Researcher: How does a helical minibinder cover a patch of aromatic and aliphatic side chains while also suiting the charged groups and exposed strand backbone around it? That is the problem on stringent starvation protein B from Calditerrivibrio nitroreducens.

The target sequence is: MKGITNDTIKKEIFEFMLDRGYRFYMNIIPTELLVVGKRGLTPEEKETGLTLIFSKTSYKNLSFDDHFIYCDMKFNGIWENLKIPIYAINYILDDLYDPSFVFKFKISSPPKTIPENKTNSTSKKPQLKLIK

The starting binder, of 81 residues, is: DDDDDAVSDEDEELFKEIKRLAIEILMAINELLQRGVNLKILYKQFKKLKNIFQEVKKNPKDYLSYYIGELKEILAFLKSQ

This is the structural model for those sequences.
Amino acid sequence: MKGITNDTIKKEIFEFMLDRGYRFYMNIIPTELLVVGKRGLTPEEKETGLTLIFSKTSYKNLSFDDHFIYCDMKFNGIWENLKIPIYAINYILDDLYDPSFVFKFKISSPPKTIPENKTNSTSKKPQLKLIK
Amino acid sequence: DDDDDAVSDEDEELFKEIKRLAIEILMAINELLQRGVNLKILYKQFKKLKNIFQEVKKNPKDYLSYYIGELKEILAFLKSQ
């Protein structure tokens, strides 16, 4: 039970939803730790955050460390490598217009720079974006 | 394995109820998380939820009503916080 934080619960909810095959949207606030390949964020996304759809076919190469979700998603026909800071996950919901559930989260503190993963260098986490 | 895939209407309704209760539990956990409830308490309840779903996968037809009862207890506990 050591090291349980707000972000621990966020990650657990995300994983639970994903493992159950739920289709959901996730909003991430715009922060410099959020990476969307070379695409970056649009002006609208810089203002309202990045909203991603998670479904069985919307992503690939999903992985995690203590502070980030890594996956690939397709944006306008181009796969982008995503690095999603867990602290910046803002909400999860099932429908953008008429949601039947909403998980609203606190925005926690950015992770401190600790080079603990440097020797493992398992950065096999390409980042892609979603295309509707 | 597929030979025993007969899912009754009653079993299907119980699975839908389990799914509905899981969402309610997650929403209750999220609400308590926002109010700063002890994280160890919330994580413990989340672990109970996960364990029940693992058991449902293993023995889906034998104990559905029992698992619904356990889920309702988790939800009641969370709402009492």
């Amino acid at each position: 039970m050591k090291g349980i934080t707000n972000d621990t619960i966020k990650k657990e909810i995300f994983e639970f939803m994903l493992d159950r095959g739920y289709r959901f949207y996730m909003n991430i606030i715009p922060t410099e730790l959020l990476v969307v390949g070379k695409r970056g964020l649009t002006p609208e996304e810089k203002e309202t955050g990045l909203t991603l759809i998670f479904s069985k076919t919307s992503y690939k190469n999903l992985s995690f460390d203590d502070h980030f979700i890594y996956c690939d998603m397709k944006f306008n026909g181009i796969w982008e490598n995503l690095k999603i800071p867990i602290y910046a996950i803002n909400y999860i919901l099932d429908d953008l217009y008429d949601p039947s559930f909403v998980f609203k989260f606190k925005i926690s503190s950015p992770p401190k720079t600790i080079p603990e993963n440097k020797t493992n260098s398992t950065s096999k986490k390409p980042q892609l974006k979603l295309i509707k | 394995d597929d030979d025993d895939d007969a899912v009754s209407d009653e079993d299907e309704e119980l699975f839908k109820e389990i799914k509905r209760l899981a969402i309610e539990i997650l929403m209750a956990i999220n609400e308590l998380l926002q109010r700063g409830v002890n994280l160890k308490i919330l994580y413990k309840q989340f672990k109970k939820l996960k364990n029940i779903f693992q058991e449902v996968k293993k023995n889906p037809k034998d104990y559905l009503s029992y698992y619904i009862g356990e889920l309702k207890e988790i939800l009641a506990f969370l709402k009492s916080q």

Modeller: All structures and outcomes here come from computation, not experiment. On the binder's first helix, Ile23, Leu26 and Met27 cover target Phe16, Met17, Tyr22, Phe101 and Phe103, while Asn30 and Gln34 hydrogen-bond to the backbone of target Lys104. The second helix lays Tyr43, Phe46 and Phe53 along the target helix bearing Glu12 and Phe16. Each step mutates the baseline, meaning the best binder so far.

Researcher: Would Lys40 to Val compromise the binder's hold?

Modeller: Unlikely; the predicted hold stays about the same. Lysine only grazes target Met1 and valine finds no lasting partner, so little is lost. The baseline stays.

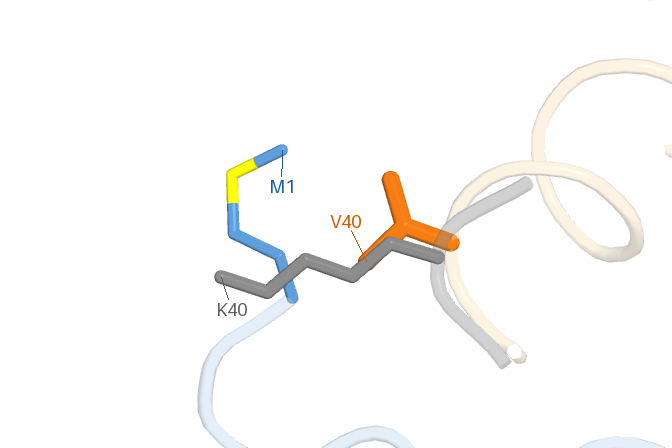
Lys40 to Val near target Met1, with the old side chain gray, the new one orange and target residues blue. Here and below, any dashes link polar atoms that lie close in one sampled model; the text goes by what most predictions agree on, which may be fewer bonds.

Researcher: Is the variant with Lys19 to Thr, Leu26 to Ala and Leu33 to Glu stronger or weaker than the baseline?

Modeller: Much weaker, by prediction, so it is dropped. In the baseline, Lys19 rests on target Tyr22, Leu26 on target Phe16 and Phe103, and Leu33 on target Asn6 and Ile9. The variant cannot be placed reliably. Lost hydrophobic packing is a plausible cause, but no single mutation can be blamed.

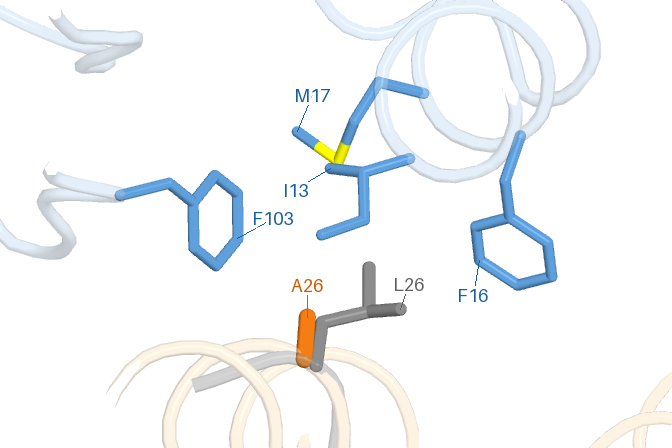
Leu26 to Ala, overlaid on the earlier pose, with target Ile13, Phe16, Met17 and Phe103.

Researcher: Does Phe46 to Lys make a stronger binder?

Modeller: No, it is predicted to be far weaker, and is discarded. The ring lies against target Glu12, Ile13 and Phe16, whereas the lysine variant has no trustworthy placement. A charge probably suits this largely greasy spot poorly, despite the nearby glutamate.

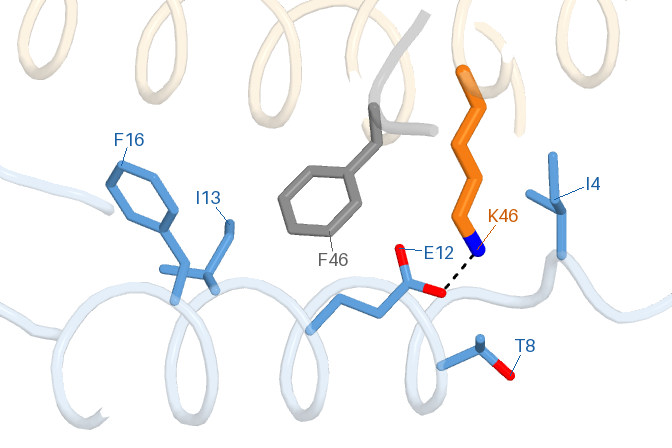
Phe46 to Lys, with target Glu12, Ile13 and Phe16.

Researcher: Say what Phe46 to Met does to the interaction.

Modeller: It greatly tightens the modelled interaction and becomes the baseline. Methionine keeps the contacts with target Glu12 and Ile13 but leaves Phe16. A flexible, uncharged chain may fit where the rigid ring is crowded.

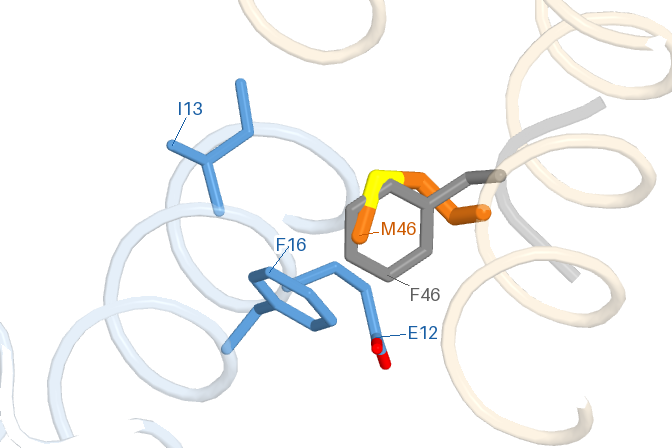
Phe46 to Met, with target Glu12, Ile13 and Phe16.

Researcher: What would you expect from Gln34 to Ile?

Modeller: Expect roughly unchanged binding. A hydrogen bond to the backbone of target Lys104 gives way to packing against that residue, apparently an even trade. Gln34 stays.

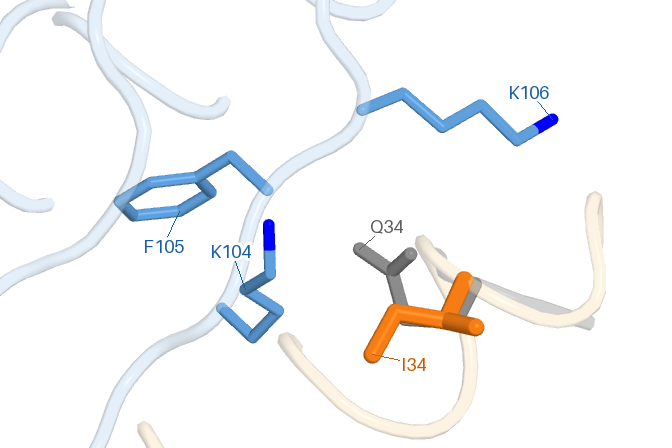
Gln34 to Ile, with target Lys104, Phe105 and Lys106.

Researcher: Is Tyr43 to His likely to harm binding?

Modeller: No, it is predicted to help, and joins the baseline. Tyrosine spreads across target Met1, Ile4, Thr8, Ile9 and Glu12. The smaller histidine touches only Ile4 and Glu12 of these, but hydrogen-bonds to the glutamate, which may explain the gain. Elsewhere, binder Gln34 gains contact with target Phe105, while binder Lys50 loses its salt bridge to target Glu12 and its contact with target Phe16.

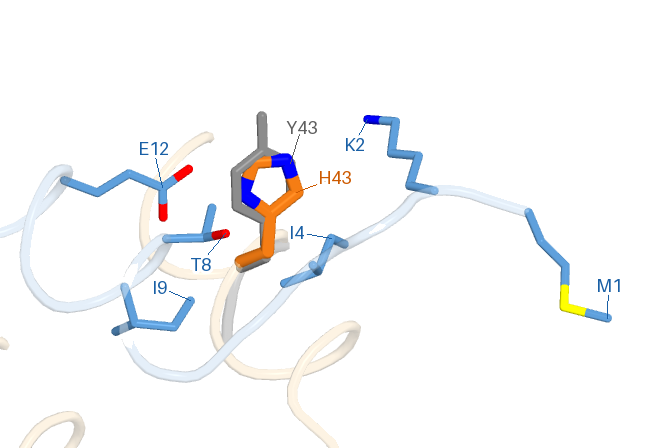
Tyr43 to His, with target Met1, Ile4, Thr8, Ile9 and Glu12.

Researcher: Would Met27 to Gln, Leu33 to Ala and Leu39 to Pro together compromise the hold?

Modeller: Unlikely; the computed hold is similar, and the baseline stands. Gln27 keeps target Phe103 but loses Phe101, Ala33 leaves target Ile9 and merely brushes Asn6, and Pro39 keeps target Ile4 and Thr5 but loses Asn6. Binder Asn30 and Gln34 also shed some packing. These contacts seem dispensable, unless the mutations offset one another.

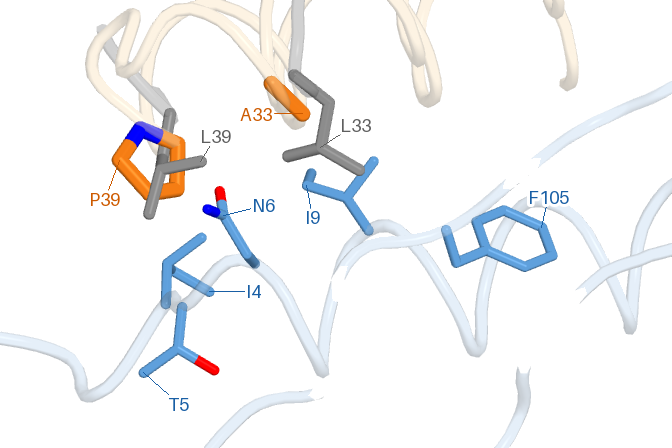
Leu39 to Pro and Leu33 to Ala, with target Ile4, Thr5, Asn6 and Ile9.

Researcher: Is the variant with Lys19 to Asp, Asn30 to Thr and Leu39 to Pro stronger or weaker?

Modeller: Stronger, by prediction, and all three carry forward. Where lysine simply rests on target Tyr22, binder Asp19 adds a hydrogen bond to it and a salt bridge to target Arg20. Thr30 trades the backbone hydrogen bond to target Lys104 for packing, still touching target Phe103 and Phe105, which may suit its methyl group. Pro39 again meets target Ile4 and Thr5. The credit cannot be divided among them.

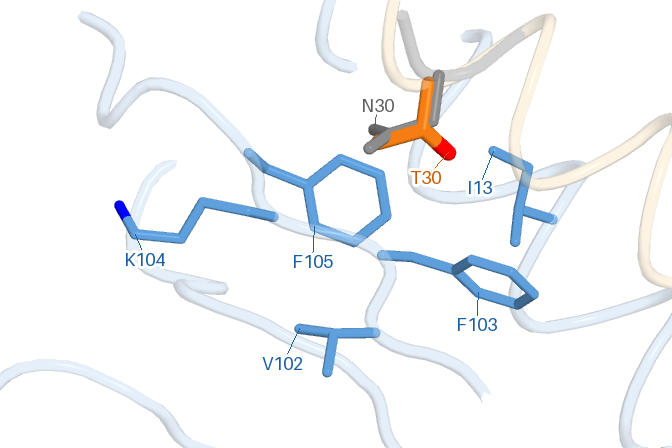
Asn30 to Thr, with target Phe103, Lys104 and Phe105.

Researcher: Do Ala22 to Met, Met46 to Thr and Leu49 to Val make a stronger binder?

Modeller: No, the prediction is about equivalent, so none is kept. Binder positions 22 and 49 still touch target Phe16. Thr46 exchanges packing against target Glu12 and Ile13 for a hydrogen bond to that glutamate. Binder Asp19 and Ile23 lose target Tyr22, while Ile23 gains target Arg20 and binder Phe53 gains the target's own Asp19. Gains and losses may cancel.

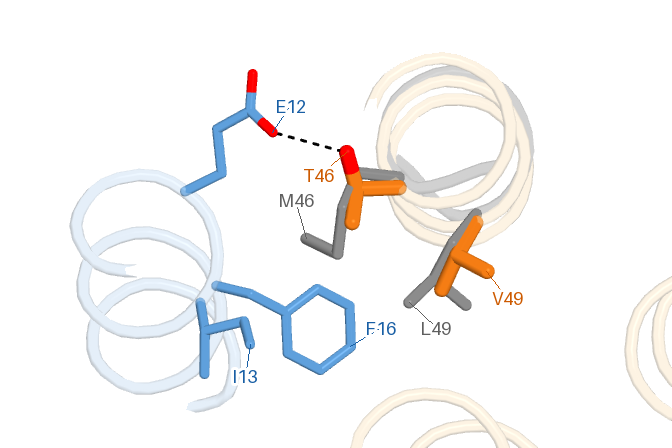
Met46 to Thr and Leu49 to Val, with target Glu12, Ile13 and Phe16.

Researcher: Say what Asp19 to Ser, Met27 to Ser and Lys40 to Leu do to the interaction.

Modeller: Nothing notable; the modelled interaction holds and the baseline remains. Ser19 loses the bonds to target Arg20 and Tyr22, Ser27 keeps target Phe103 without Phe101, and Leu40 only skims target Ile4, which lysine leans on. The salt bridge seems less important than it looks.

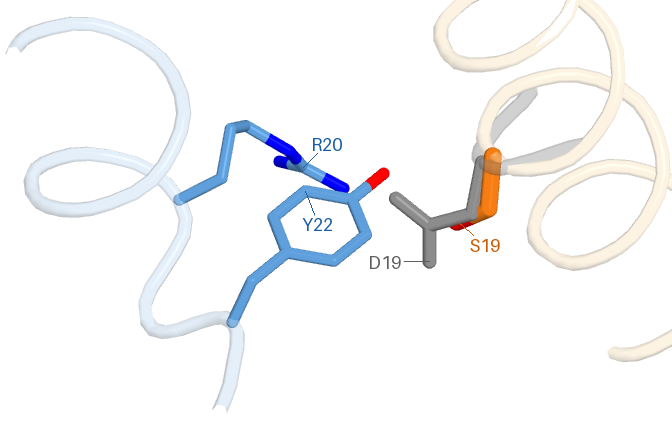
Binder Asp19 to Ser, with target Arg20 and Tyr22.

Researcher: What would you expect from Met46 to Ala?

Modeller: Expect about the same binding, so Met46 stays. Alanine loses target Ile13 and scarcely reaches Glu12. This suggests that methionine's earlier gain comes more from removing the phenylalanine ring than from its own packing.

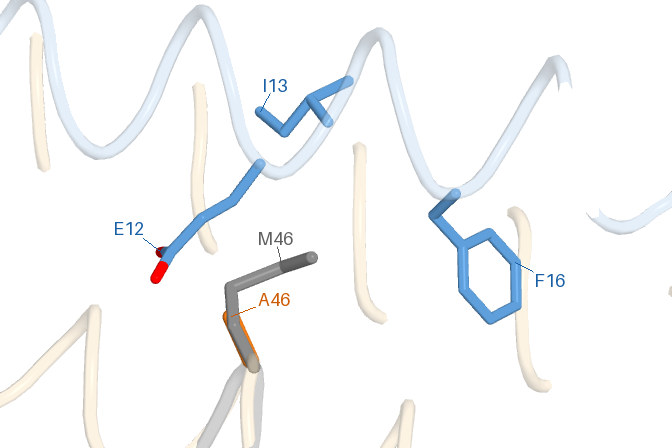
Met46 to Ala, with target Glu12, Ile13 and Phe16.

Researcher: Is Asp19 to Asn in the binder likely to be harmful?

Modeller: No, it is predicted to be neutral, and Asp19 remains. The uncharged amide loses the salt bridge to target Arg20 and the hydrogen bond to target Tyr22, hardly meeting either. As a lone mutation, it is clearer evidence that those bonds add little, perhaps because water competes for them.

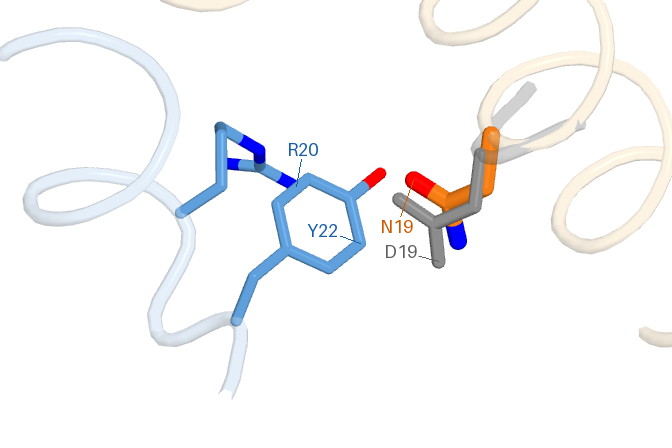
Binder Asp19 to Asn, with target Arg20 and Tyr22.

Researcher: Would Ile23 to Phe compromise the hold?

Modeller: Unlikely; the expected hold is much the same. The ring keeps target Met17, Tyr22 and Phe101 but misses Phe103, and binder Gln34 loses target Phe105. Either hydrophobic shape seems to serve, and Ile23 stays.

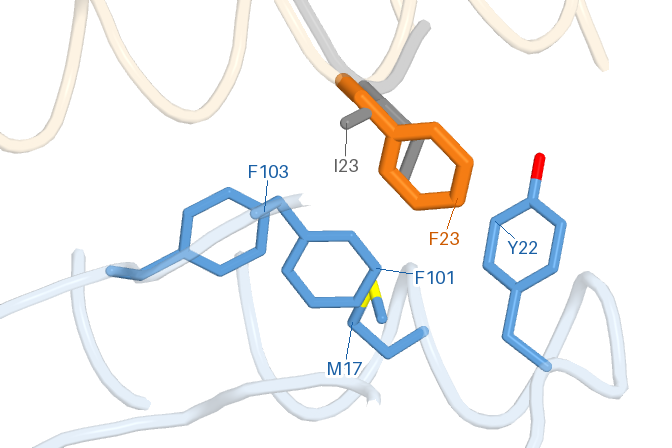
Ile23 to Phe, with target Met17, Tyr22, Phe101 and Phe103.

Researcher: Is the Met27 to Phe variant stronger or weaker than the baseline?

Modeller: Neither; it is predicted to be on par, and is not kept. Like glutamine and serine here, phenylalanine touches target Phe103 and gives up Phe101, so this position appears permissive.

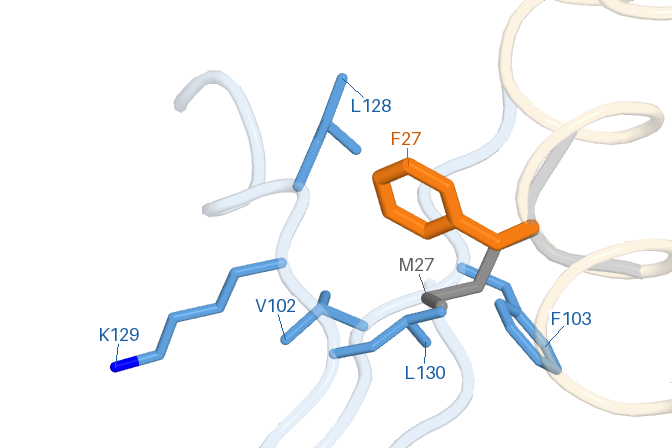
Met27 to Phe, with the old binder overlaid on the new pose, beside target Val102, Phe103, Leu128 and Leu130.

Researcher: Does Lys40 to Glu make a stronger binder?

Modeller: No, the computed binding is equivalent, and Lys40 stays. Both side chains lie against target Ile4, a nonpolar contact that probably cares little about the sign of their charge.

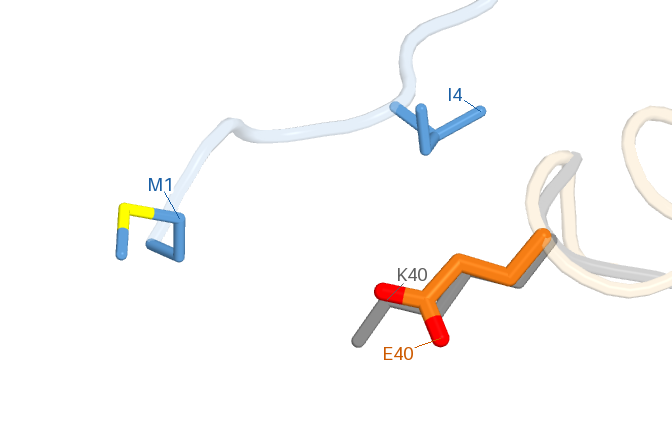
Lys40 to Glu, with target Met1 and Ile4.

Researcher: Say what Ala22 to Gly, Thr30 to Ser and Pro60 to Asp do to the interaction.

Modeller: Nothing notable is predicted, and the baseline is unchanged. Gly22 loses target Phe16, while Ser30 keeps target Phe103 and Phe105 but not Lys104. Binder position 60, in a loop, has no lasting target contact either way. The remaining packing seems sufficient.

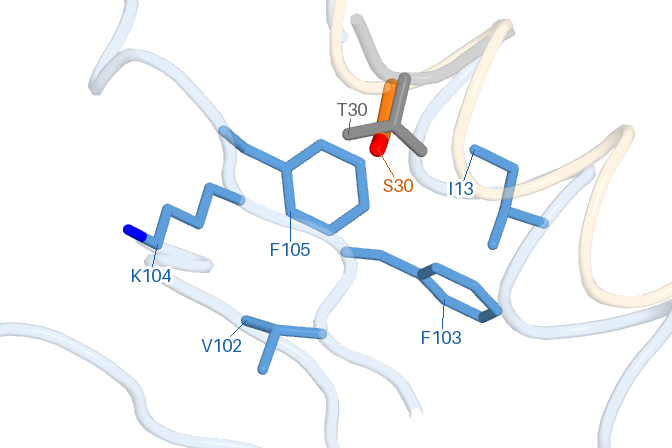
Thr30 to Ser, with target Phe103, Lys104 and Phe105.

Researcher: Which design is best overall?

Modeller: The one carrying Lys19 to Asp, Asn30 to Thr, Leu39 to Pro, Tyr43 to His and Phe46 to Met. It is predicted to bind far better than the start, with a confidently modelled interface.

Its sequence is: DDDDDAVSDEDEELFKEIDRLAIEILMAITELLQRGVNPKILHKQMKKLKNIFQEVKKNPKDYLSYYIGELKEILAFLKSQ

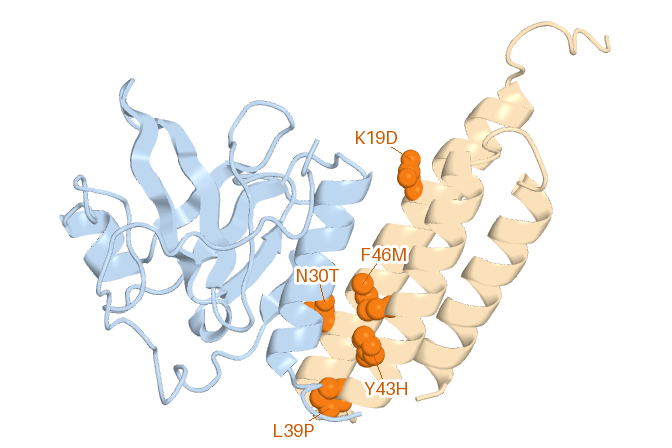
The final complex, with the target pale blue, the binder pale orange and the mutated side chains as orange spheres.

Researcher: What does this target want from a binder?

Modeller: The predictions favor a hydrophobic face, with binder Ile23, Leu26, Leu49 and Phe53 covering the patch around target Phe16, Met17 and Phe103, though only position 23 is varied alone. At binder position 46 they favor an uncharged, nonaromatic residue such as methionine or alanine, and at 43 a histidine that hydrogen-bonds to target Glu12. Along the target strand, a small hydroxyl side chain suits binder position 30, and glutamine or isoleucine suits 34. Binder Asp19, Thr30 and Pro39 help as a set, although positions 19, 27 and 40 tolerate varied chemistry.

The predictions argue against lysine or phenylalanine at binder position 46, and against combining Thr19, Ala26 and Glu33. Since positions 19 and 33 accept other changes, the likelier hazards there are shrinking Leu26 and putting a charge beside target Ile9.